Researcher: The target is a TraR/DksA family transcriptional regulator from unclassified Gammaproteobacteria.

Target sequence: MNDHEAIRQRLLAQKQELLHRAAKVRADITRSSGPLDKDFAEQVVQMENDAVLAGISEATAAELAQIGRALAQLDQGSYGHCSRCGEVIDARRLQALPYSDRCISCAEAAG

Starting minibinder: SEEEEEQEEDIQIILEIFNLILEKNEKILKKFLKKFKKLKKKGKKPSKKDIELFKTALKIYARHLKKALNFIDSQ

Here is the predicted structure of the unmutated complex.
């Protein structure tokens, strides 16, 4: 398996983990949707707990988008190059975050 | 492209999660309003505790709506 194929398989595995996390969040929300005969205070606490799940879902979506762009870069032959400035992304950054599509300078500038 | 189509399917999964959260919030808000309607028919006023809980529930619902909108705008 060449380096790009190994990276592709790693990215696909990370994508599956993120999709599994999203499915678990959905299941947790559905499971906690029991009868609404409980105390209003308990229902408000449940609403606040769902805010944590919404935050996890936003983070999951951001990571999935990054993986999608990295897979497209592999197909186009541009993997490992910053999508904003074109510079080669540091190998240690790619080792830590294989779905990085920006060098650290461009990533920090975007905020 | 095939990558763009897969990305849209992933987005739909996240949107479904936001929809489930908002639906749960809406059911809770409706229950407050149903109780307030029953009290009004009996000539009674909601308790201060229930009013404060309802205000809190509205703030949480507004926060979740804002998060869903921000997600949609980021696509």
């Amino acid at each position: 398996m060449n380096d790009h194929e190994a990276i592709r398989q790693r990215l696909l595995a990370q994508k599956q983990e993120l999709l599994h996390r999203a499915a678990k969040v959905r299941a947790d929300i559905t499971r906690s949707s029991g009868p609404l005969d409980k105390d209003f205070a308990e229902q408000v606490v449940q609403m606040e707990n769902d805010a944590v799940l919404a935050g996890i879902s936003e983070a999951t979506a951001a990571e999935l988008a990054q993986i999608g762009r990295a897979l497209a870069q592999l197909d186009q032959g541009s993997y490992g190059h910053c999508s904003r400035c074109g510079e080669v992304i540091d190998a240690r950054r790619l080792q830590a975050l294989p779905y990085s599509d920006r060098c650290i300078s461009c990533a920090e500038a975007a905020g | 492209s095939e990558e763009e189509e897969e990305q849209e399917e992933d987005i739909q999964i996240i949107l479904e999660i936001f929809n489930l959260i908002l639906e749960k919030n809406e059911k809770i808000l409706k229950k407050f309003l149903k109780k307030f309607k029953k009290l009004k028919k009996k000539g009674k006023k909601p308790s201060k505790k229930d009013i404060e809980l309802f205000k809190t529930a509205l703030k949480i619902y507004a926060r979740h709506l804002k998060k869903a909108l921000n997600f949609i705008d980021s696509q």

Modeller: All structures and binding outcomes here are computed predictions, not measurements.

Researcher: What do the binder edits Y61→W and R63→H do?

Modeller: They are predicted to be neutral. Either aromatic at 61 only grazes target M47. Histidine gives up the salt bridge to target E48, which suggests that pairing is dispensable.

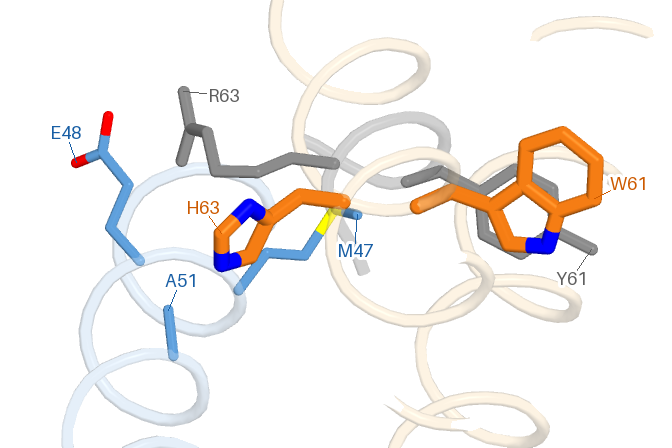
R63→H and Y61→W near target M47 and E48, with old side chains gray, new ones orange and target residues blue. These views use one predicted model apiece and draw its polar contacts as dashes; some don't hold up in repeat predictions, and the text doesn't count them.

Researcher: And K35→M with A57→F?

Modeller: Predicted affinity holds steady. Methionine lies against target F40 as lysine does, and phenylalanine keeps alanine's contact with target M47. The extra bulk fits, without evident benefit.

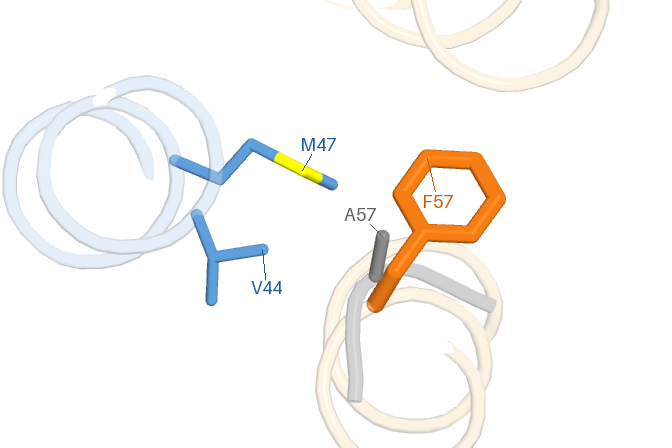
A57→F beside target V44 and M47.

Researcher: What about I17→K and K27→L?

Modeller: Predicted affinity falls sharply, and no reliable complex emerges. Binder K27 only brushes target L36, whereas I17 nestles among target A22, V25, R26 and S57. A positive charge in that partly nonpolar pocket, beside an arginine, is the likelier cause.

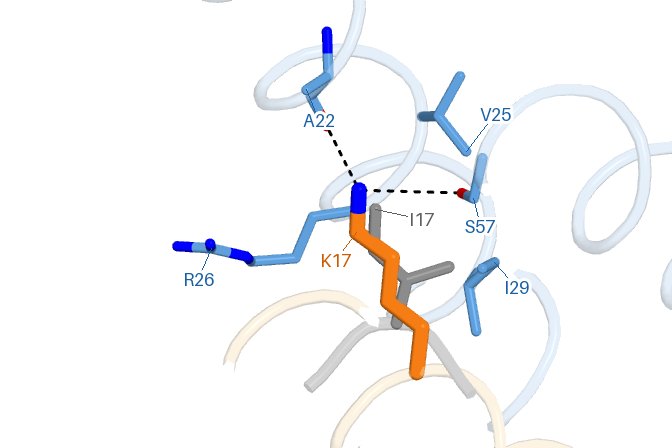
I17→K among target A22, V25, R26 and S57.

Researcher: How do L53→K, A57→D and Y61→F fare?

Modeller: The calculation strongly disfavors them, leaving the binding mode uncertain. Binder L53 normally covers target F40, A41 and V44, while A57 and, marginally, Y61 meet target M47. Two charges on this greasy surface would probably be costly to shield from water.

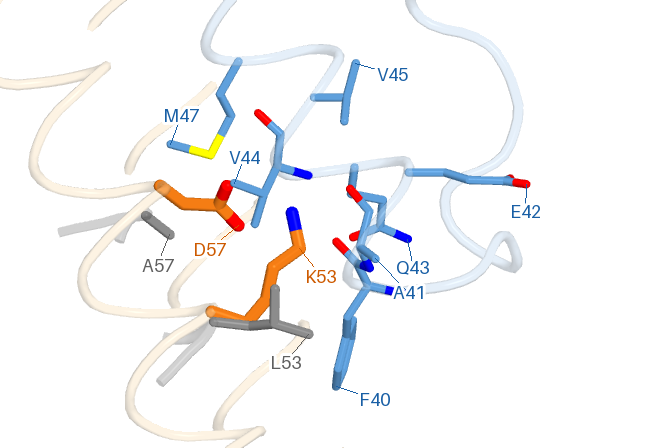
L53→K and A57→D overlaid on the parent's pose, near target F40, V44 and M47.

Researcher: Consider E3→S, E52→K and R63→K.

Modeller: The calculation is indifferent. Serine removes a negative charge near target D75, position 52 has no lasting target contact either way, and K63 drops the salt bridge to target E48.

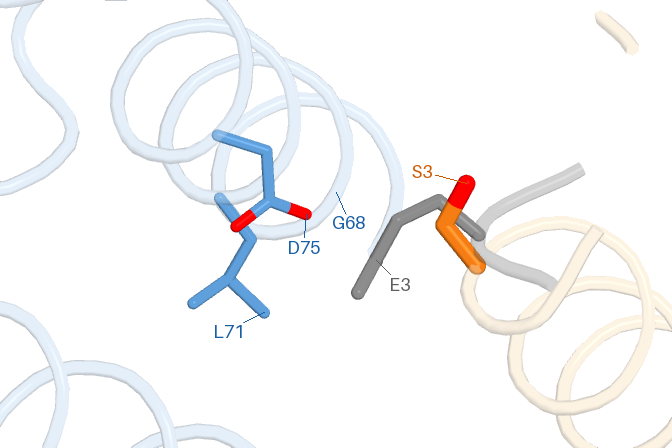
E3→S near target L71 and D75.

Researcher: What happens with I17→F, I21→A and K67→L?

Modeller: They are predicted to be severely deleterious, with no dependable placement of the binder. Phenylalanine may crowd the pocket by target V25 and R26, while alanine may leave a gap where I21 meets target I29, D50 and A54. The lysine against target E58 also goes, so the blame cannot be assigned.

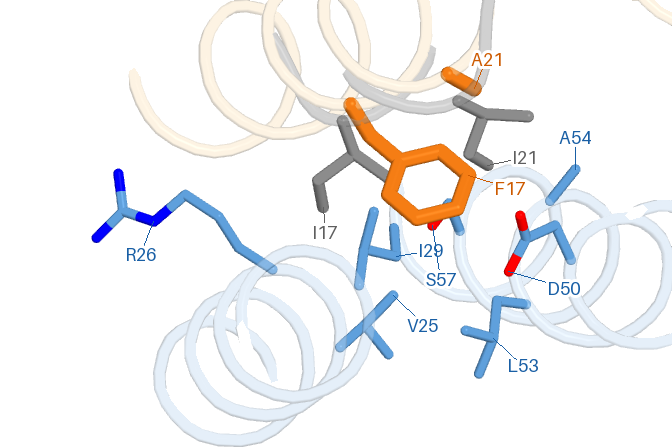
I17→F and I21→A overlaid on the parent's pose, near target V25, R26, I29 and A54.

Researcher: And Q7→N, F18→M and K67→D?

Modeller: Predicted affinity rises, and this mutant becomes the parent sequence. Position 7 loses faint contacts with target A65 and G68, position 18 leaves target E58, and D67 sits against that glutamate despite their like charges. Binder I13 gains contact with target A22 and A23, and K24 hydrogen-bonds to the backbone of target I29. Those shifts may help, but the edited residues' own contacts don't explain the gain.

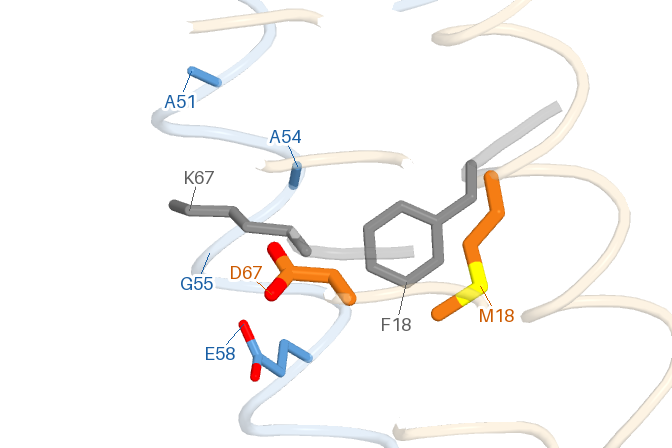
K67→D and F18→M near target A54, G55 and E58.

Researcher: What of E16→K, K31→L and I60→M?

Modeller: They are heavily disfavored by the calculation, which finds no convincing complex. Lysine replaces E16's salt bridge to target R26 with a likely repulsion. The other edits alter side chains resting on target L36 and on target M47 and E48, and could contribute too.

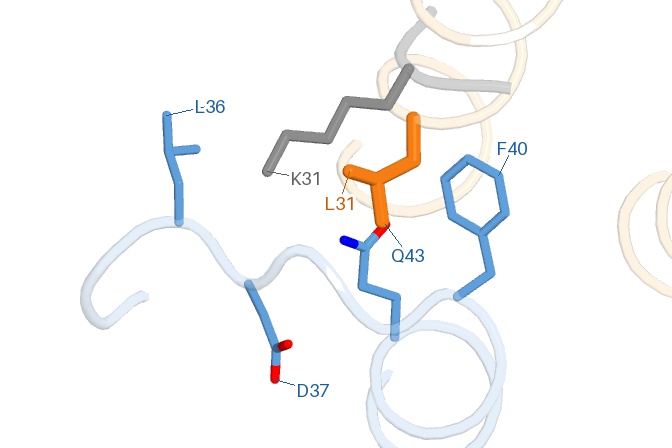
K31→L overlaid on the parent's pose, near target L36 and F40.

Researcher: How about E16→N with L53→H?

Modeller: Predicted affinity drops steeply. Asparagine loses the salt bridge to target R26, and the more polar histidine keeps target A41 but releases F40 and V44. Binder F32 also slips off target V44. Either edit could be responsible.

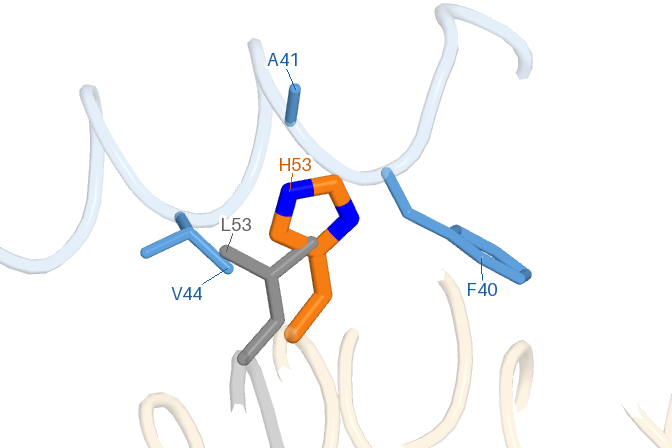
L53→H beside target F40, A41 and V44.

Researcher: Take A62→G, H64→M and S74→L.

Modeller: These are predicted to be beneficial and enter the parent sequence. Histidine at 64 touches only target A51, whereas methionine also reaches target M47 and D50. Leucine meets target A62, where serine makes no stable contact, and binder position 62 stays off the interface. Broader nonpolar coverage plausibly explains the gain.

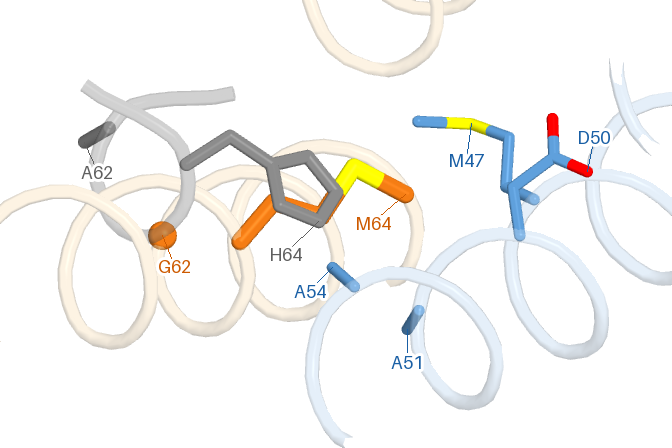
H64→M and A62→G, with target M47, D50, A51 and A54.

Researcher: What do E3→D and D10→E do?

Modeller: Predicted affinity barely moves. Position 3 loses a salt bridge to target R8 and stays near the like-charged target D75. Position 10 leaves target L19 but keeps its salt bridge to target K15, so either acid seems to serve.

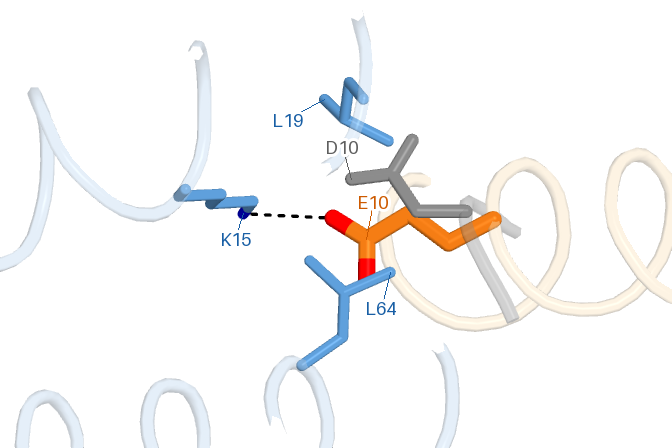
D10→E near target K15 and L19.

Researcher: And K27→R with F71→V?

Modeller: The pair is favored by the calculation and joins the parent sequence. Where lysine only skims target L36, arginine rests on it and hydrogen-bonds to the backbone of target S33 and G34. Its guanidinium group suits a loop's exposed carbonyls. Valine keeps target A61 and adds E58, while binder M64, D67 and L74 gain contacts, perhaps because the smaller residue lets the helix settle closer. Either edit may carry the benefit.

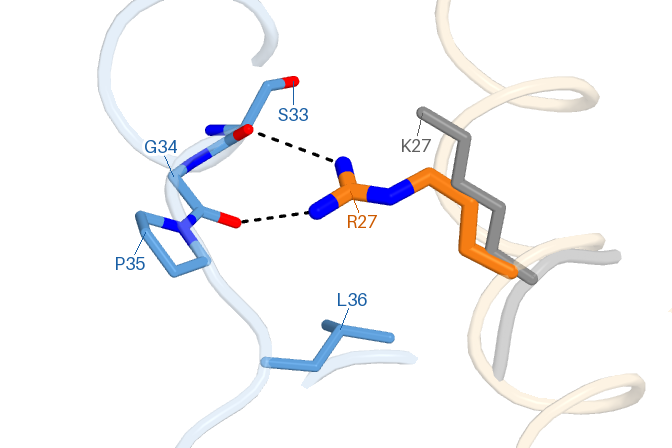
K27→R beside target S33, G34, P35 and L36.

Researcher: What about E3→A, M18→F and L53→F?

Modeller: Their predicted effect is neutral. Alanine trades proximity to target D75 for contact with target A72, and F18 adds target E58 to A54 and S57. F53 covers target F40, A41 and V44 just as leucine does, so that patch appears to accept an aromatic ring.

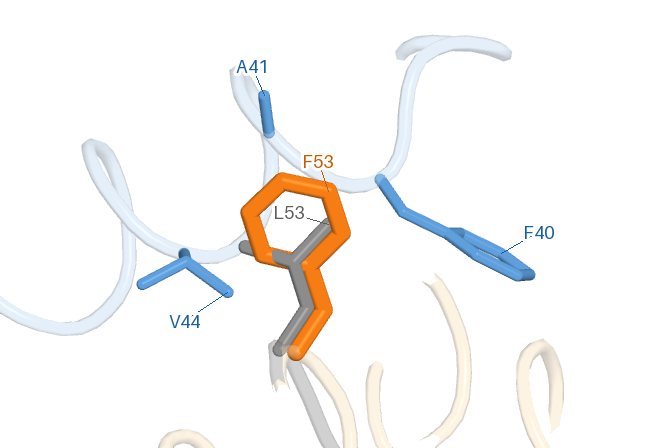
L53→F beside target F40, A41 and V44.

Researcher: How do I17→V and I28→Y compare?

Modeller: Predicted affinity is essentially unchanged. Valine, still branched and nonpolar, keeps target R26 and swaps target A22 for V25. Tyrosine retains target L36, Q43 and M47 and adds Q46, while binder F32 loses target V44.

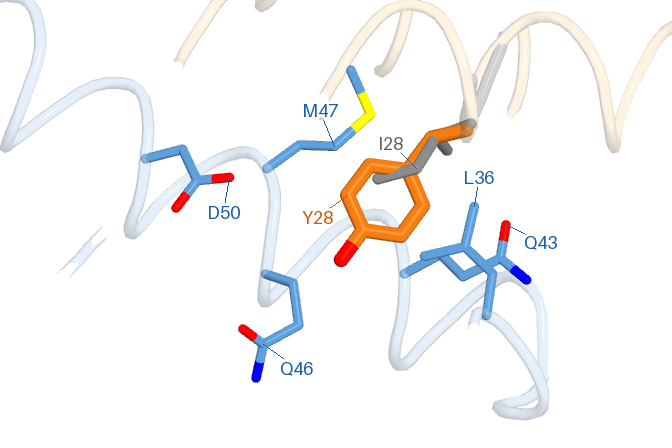
I28→Y among target L36, Q43, Q46 and M47.

Researcher: Consider K24→T and L53→M.

Modeller: The calculation disfavors them strongly and yields no trustworthy complex. Binder K24 lies along target I29 and S33, hydrogen-bonds to target S32 and forms a salt bridge with target D50. Short, uncharged threonine probably cannot replace that network, though methionine may also fit the target's F40 patch less well than leucine.

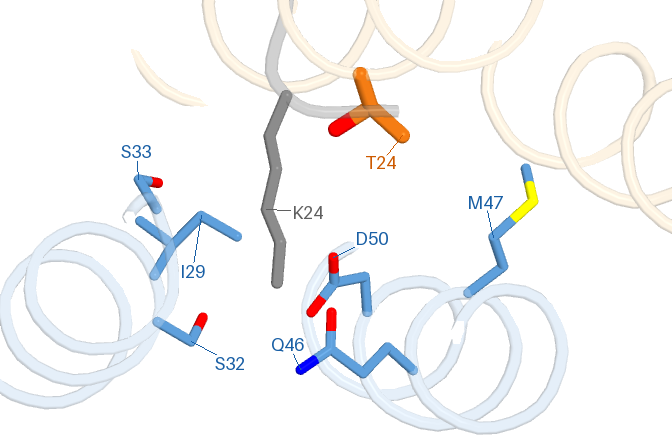
K24→T overlaid on the parent's pose, near target I29, S32, S33 and D50.

Researcher: And N25→L with L53→V?

Modeller: Predicted affinity falls a long way, and the binder shifts position. Leucine loses asparagine's contact with target M47 and its hydrogen bond to target D50. Valine touches target L36 and F40 but no longer A41 or V44, perhaps being too short. Binder D10 also parts from target K15, which pairs with binder E9 instead.

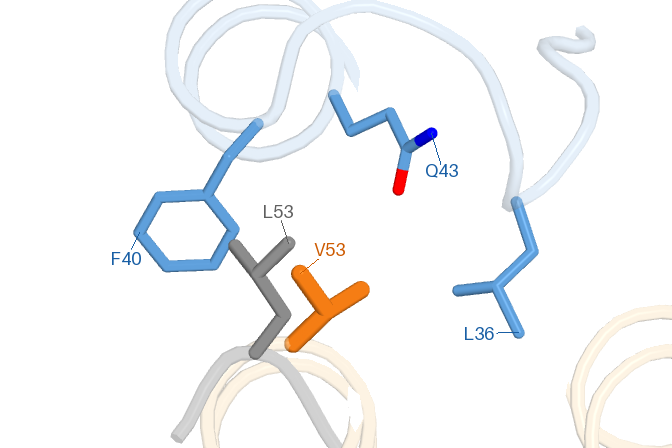
L53→V near target L36, F40 and Q43, with the old binder overlaid on the new pose.

Researcher: What happens with N25→A, I28→L and R63→M?

Modeller: They come out neutral in the calculation. The hydrogen bond to target D50 and the salt bridge to target E48 disappear, as do binder R27's bonds to the loop. Possibly in compensation, L28 trades target L36 for F40 and V44, and binder K24 and K31 hydrogen-bond to target Q46 and Q43, respectively. Asparagine at 25 thus looks replaceable.

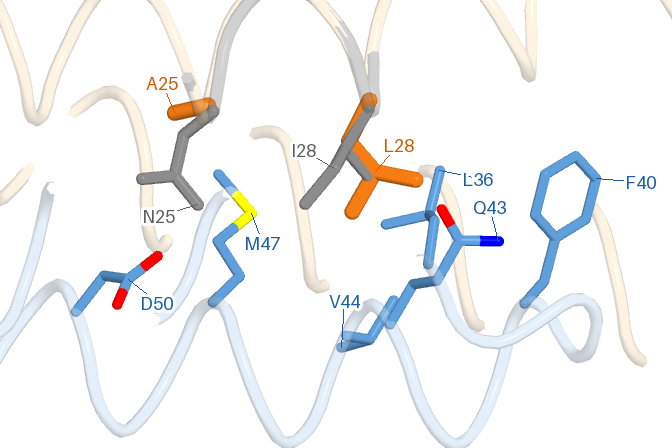
I28→L and N25→A near target F40, V44, M47 and D50.

Researcher: What of E3→Y, N70→R and L74→K?

Modeller: Predicted affinity stays level. Tyrosine replaces a like-charge encounter with packing against target L71 and D75. Arginine touches target E58 as asparagine does, without a salt bridge, and lysine keeps target A62 but loses A61 and A65. Gains and losses may cancel.

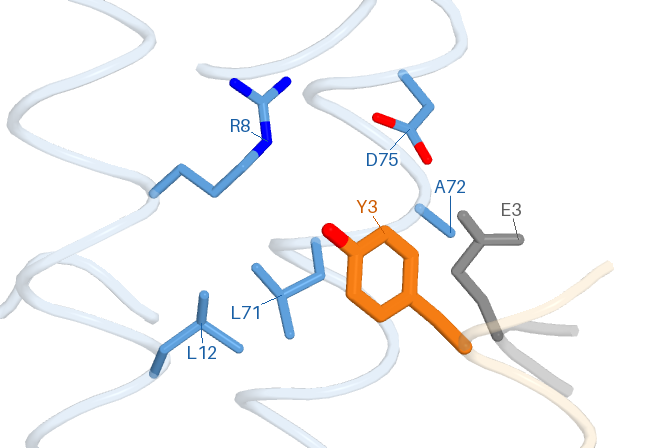
E3→Y near target L71, A72 and D75.

Researcher: And E6→Y, F32→L and V71→Y?

Modeller: They are predicted to be highly deleterious. Y6 reaches target L71 and hydrogen-bonds to target K15 and D75, but sacrifices the salt bridge to K15. L32 keeps target F40 without V44, and Y71 keeps target A61 without E58. Binder I14 also loses target S57 and L64, suggesting that the bulky tyrosines may disturb how the helices sit.

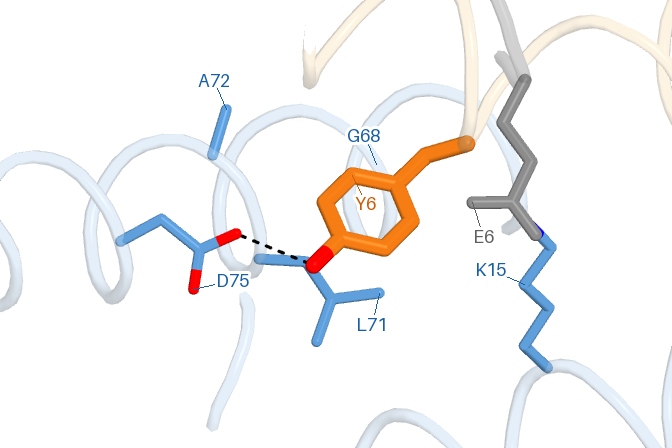
E6→Y near target K15, L71 and D75.

Researcher: Which design is best overall?

Modeller: The one carrying Q7→N, F18→M, K27→R, A62→G, H64→M, K67→D, F71→V and S74→L. Its interface is confidently modelled, and its predicted binding is far better than at the start.

Final sequence: SEEEEENEEDIQIILEIMNLILEKNERILKKFLKKFKKLKKKGKKPSKKDIELFKTALKIYGRMLKDALNVIDLQ

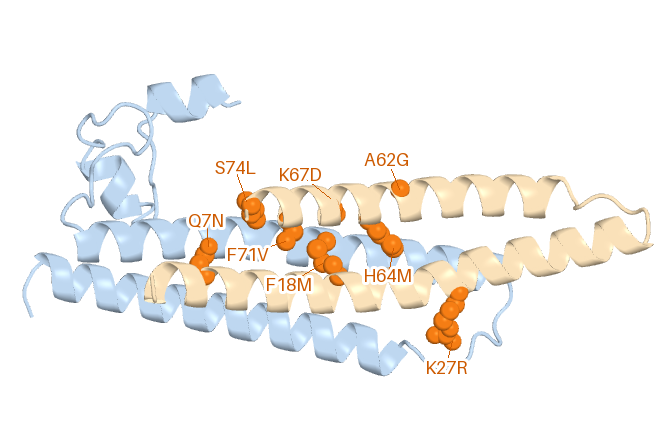
The final complex, with the target pale blue, the binder pale orange and the changed side chains as orange spheres.

Researcher: What does this target want from a binder?

Modeller: The predictions favor two helices presenting a long nonpolar face, although the grouped edits make each position's role an inference. That means leucine or phenylalanine at binder 53 over target F40, A41 and V44, isoleucine or valine at 17 by target R26, and isoleucine at 21 by target I29. Methionine at 64 and valine at 71 suit the target's alanine-rich helix.

Around this face, they favor acids at binder 6 and 10 for target K15, glutamate at 16 for target R26, lysine at 24 for target S32 and D50, and arginine at 27 for the target's loop. Binder positions 3 and 63 appear permissive. The changes to avoid are charged or polar residues at 17 and 53, charge at 57, shorter side chains at 21, 24 or 53, and added bulk at 17.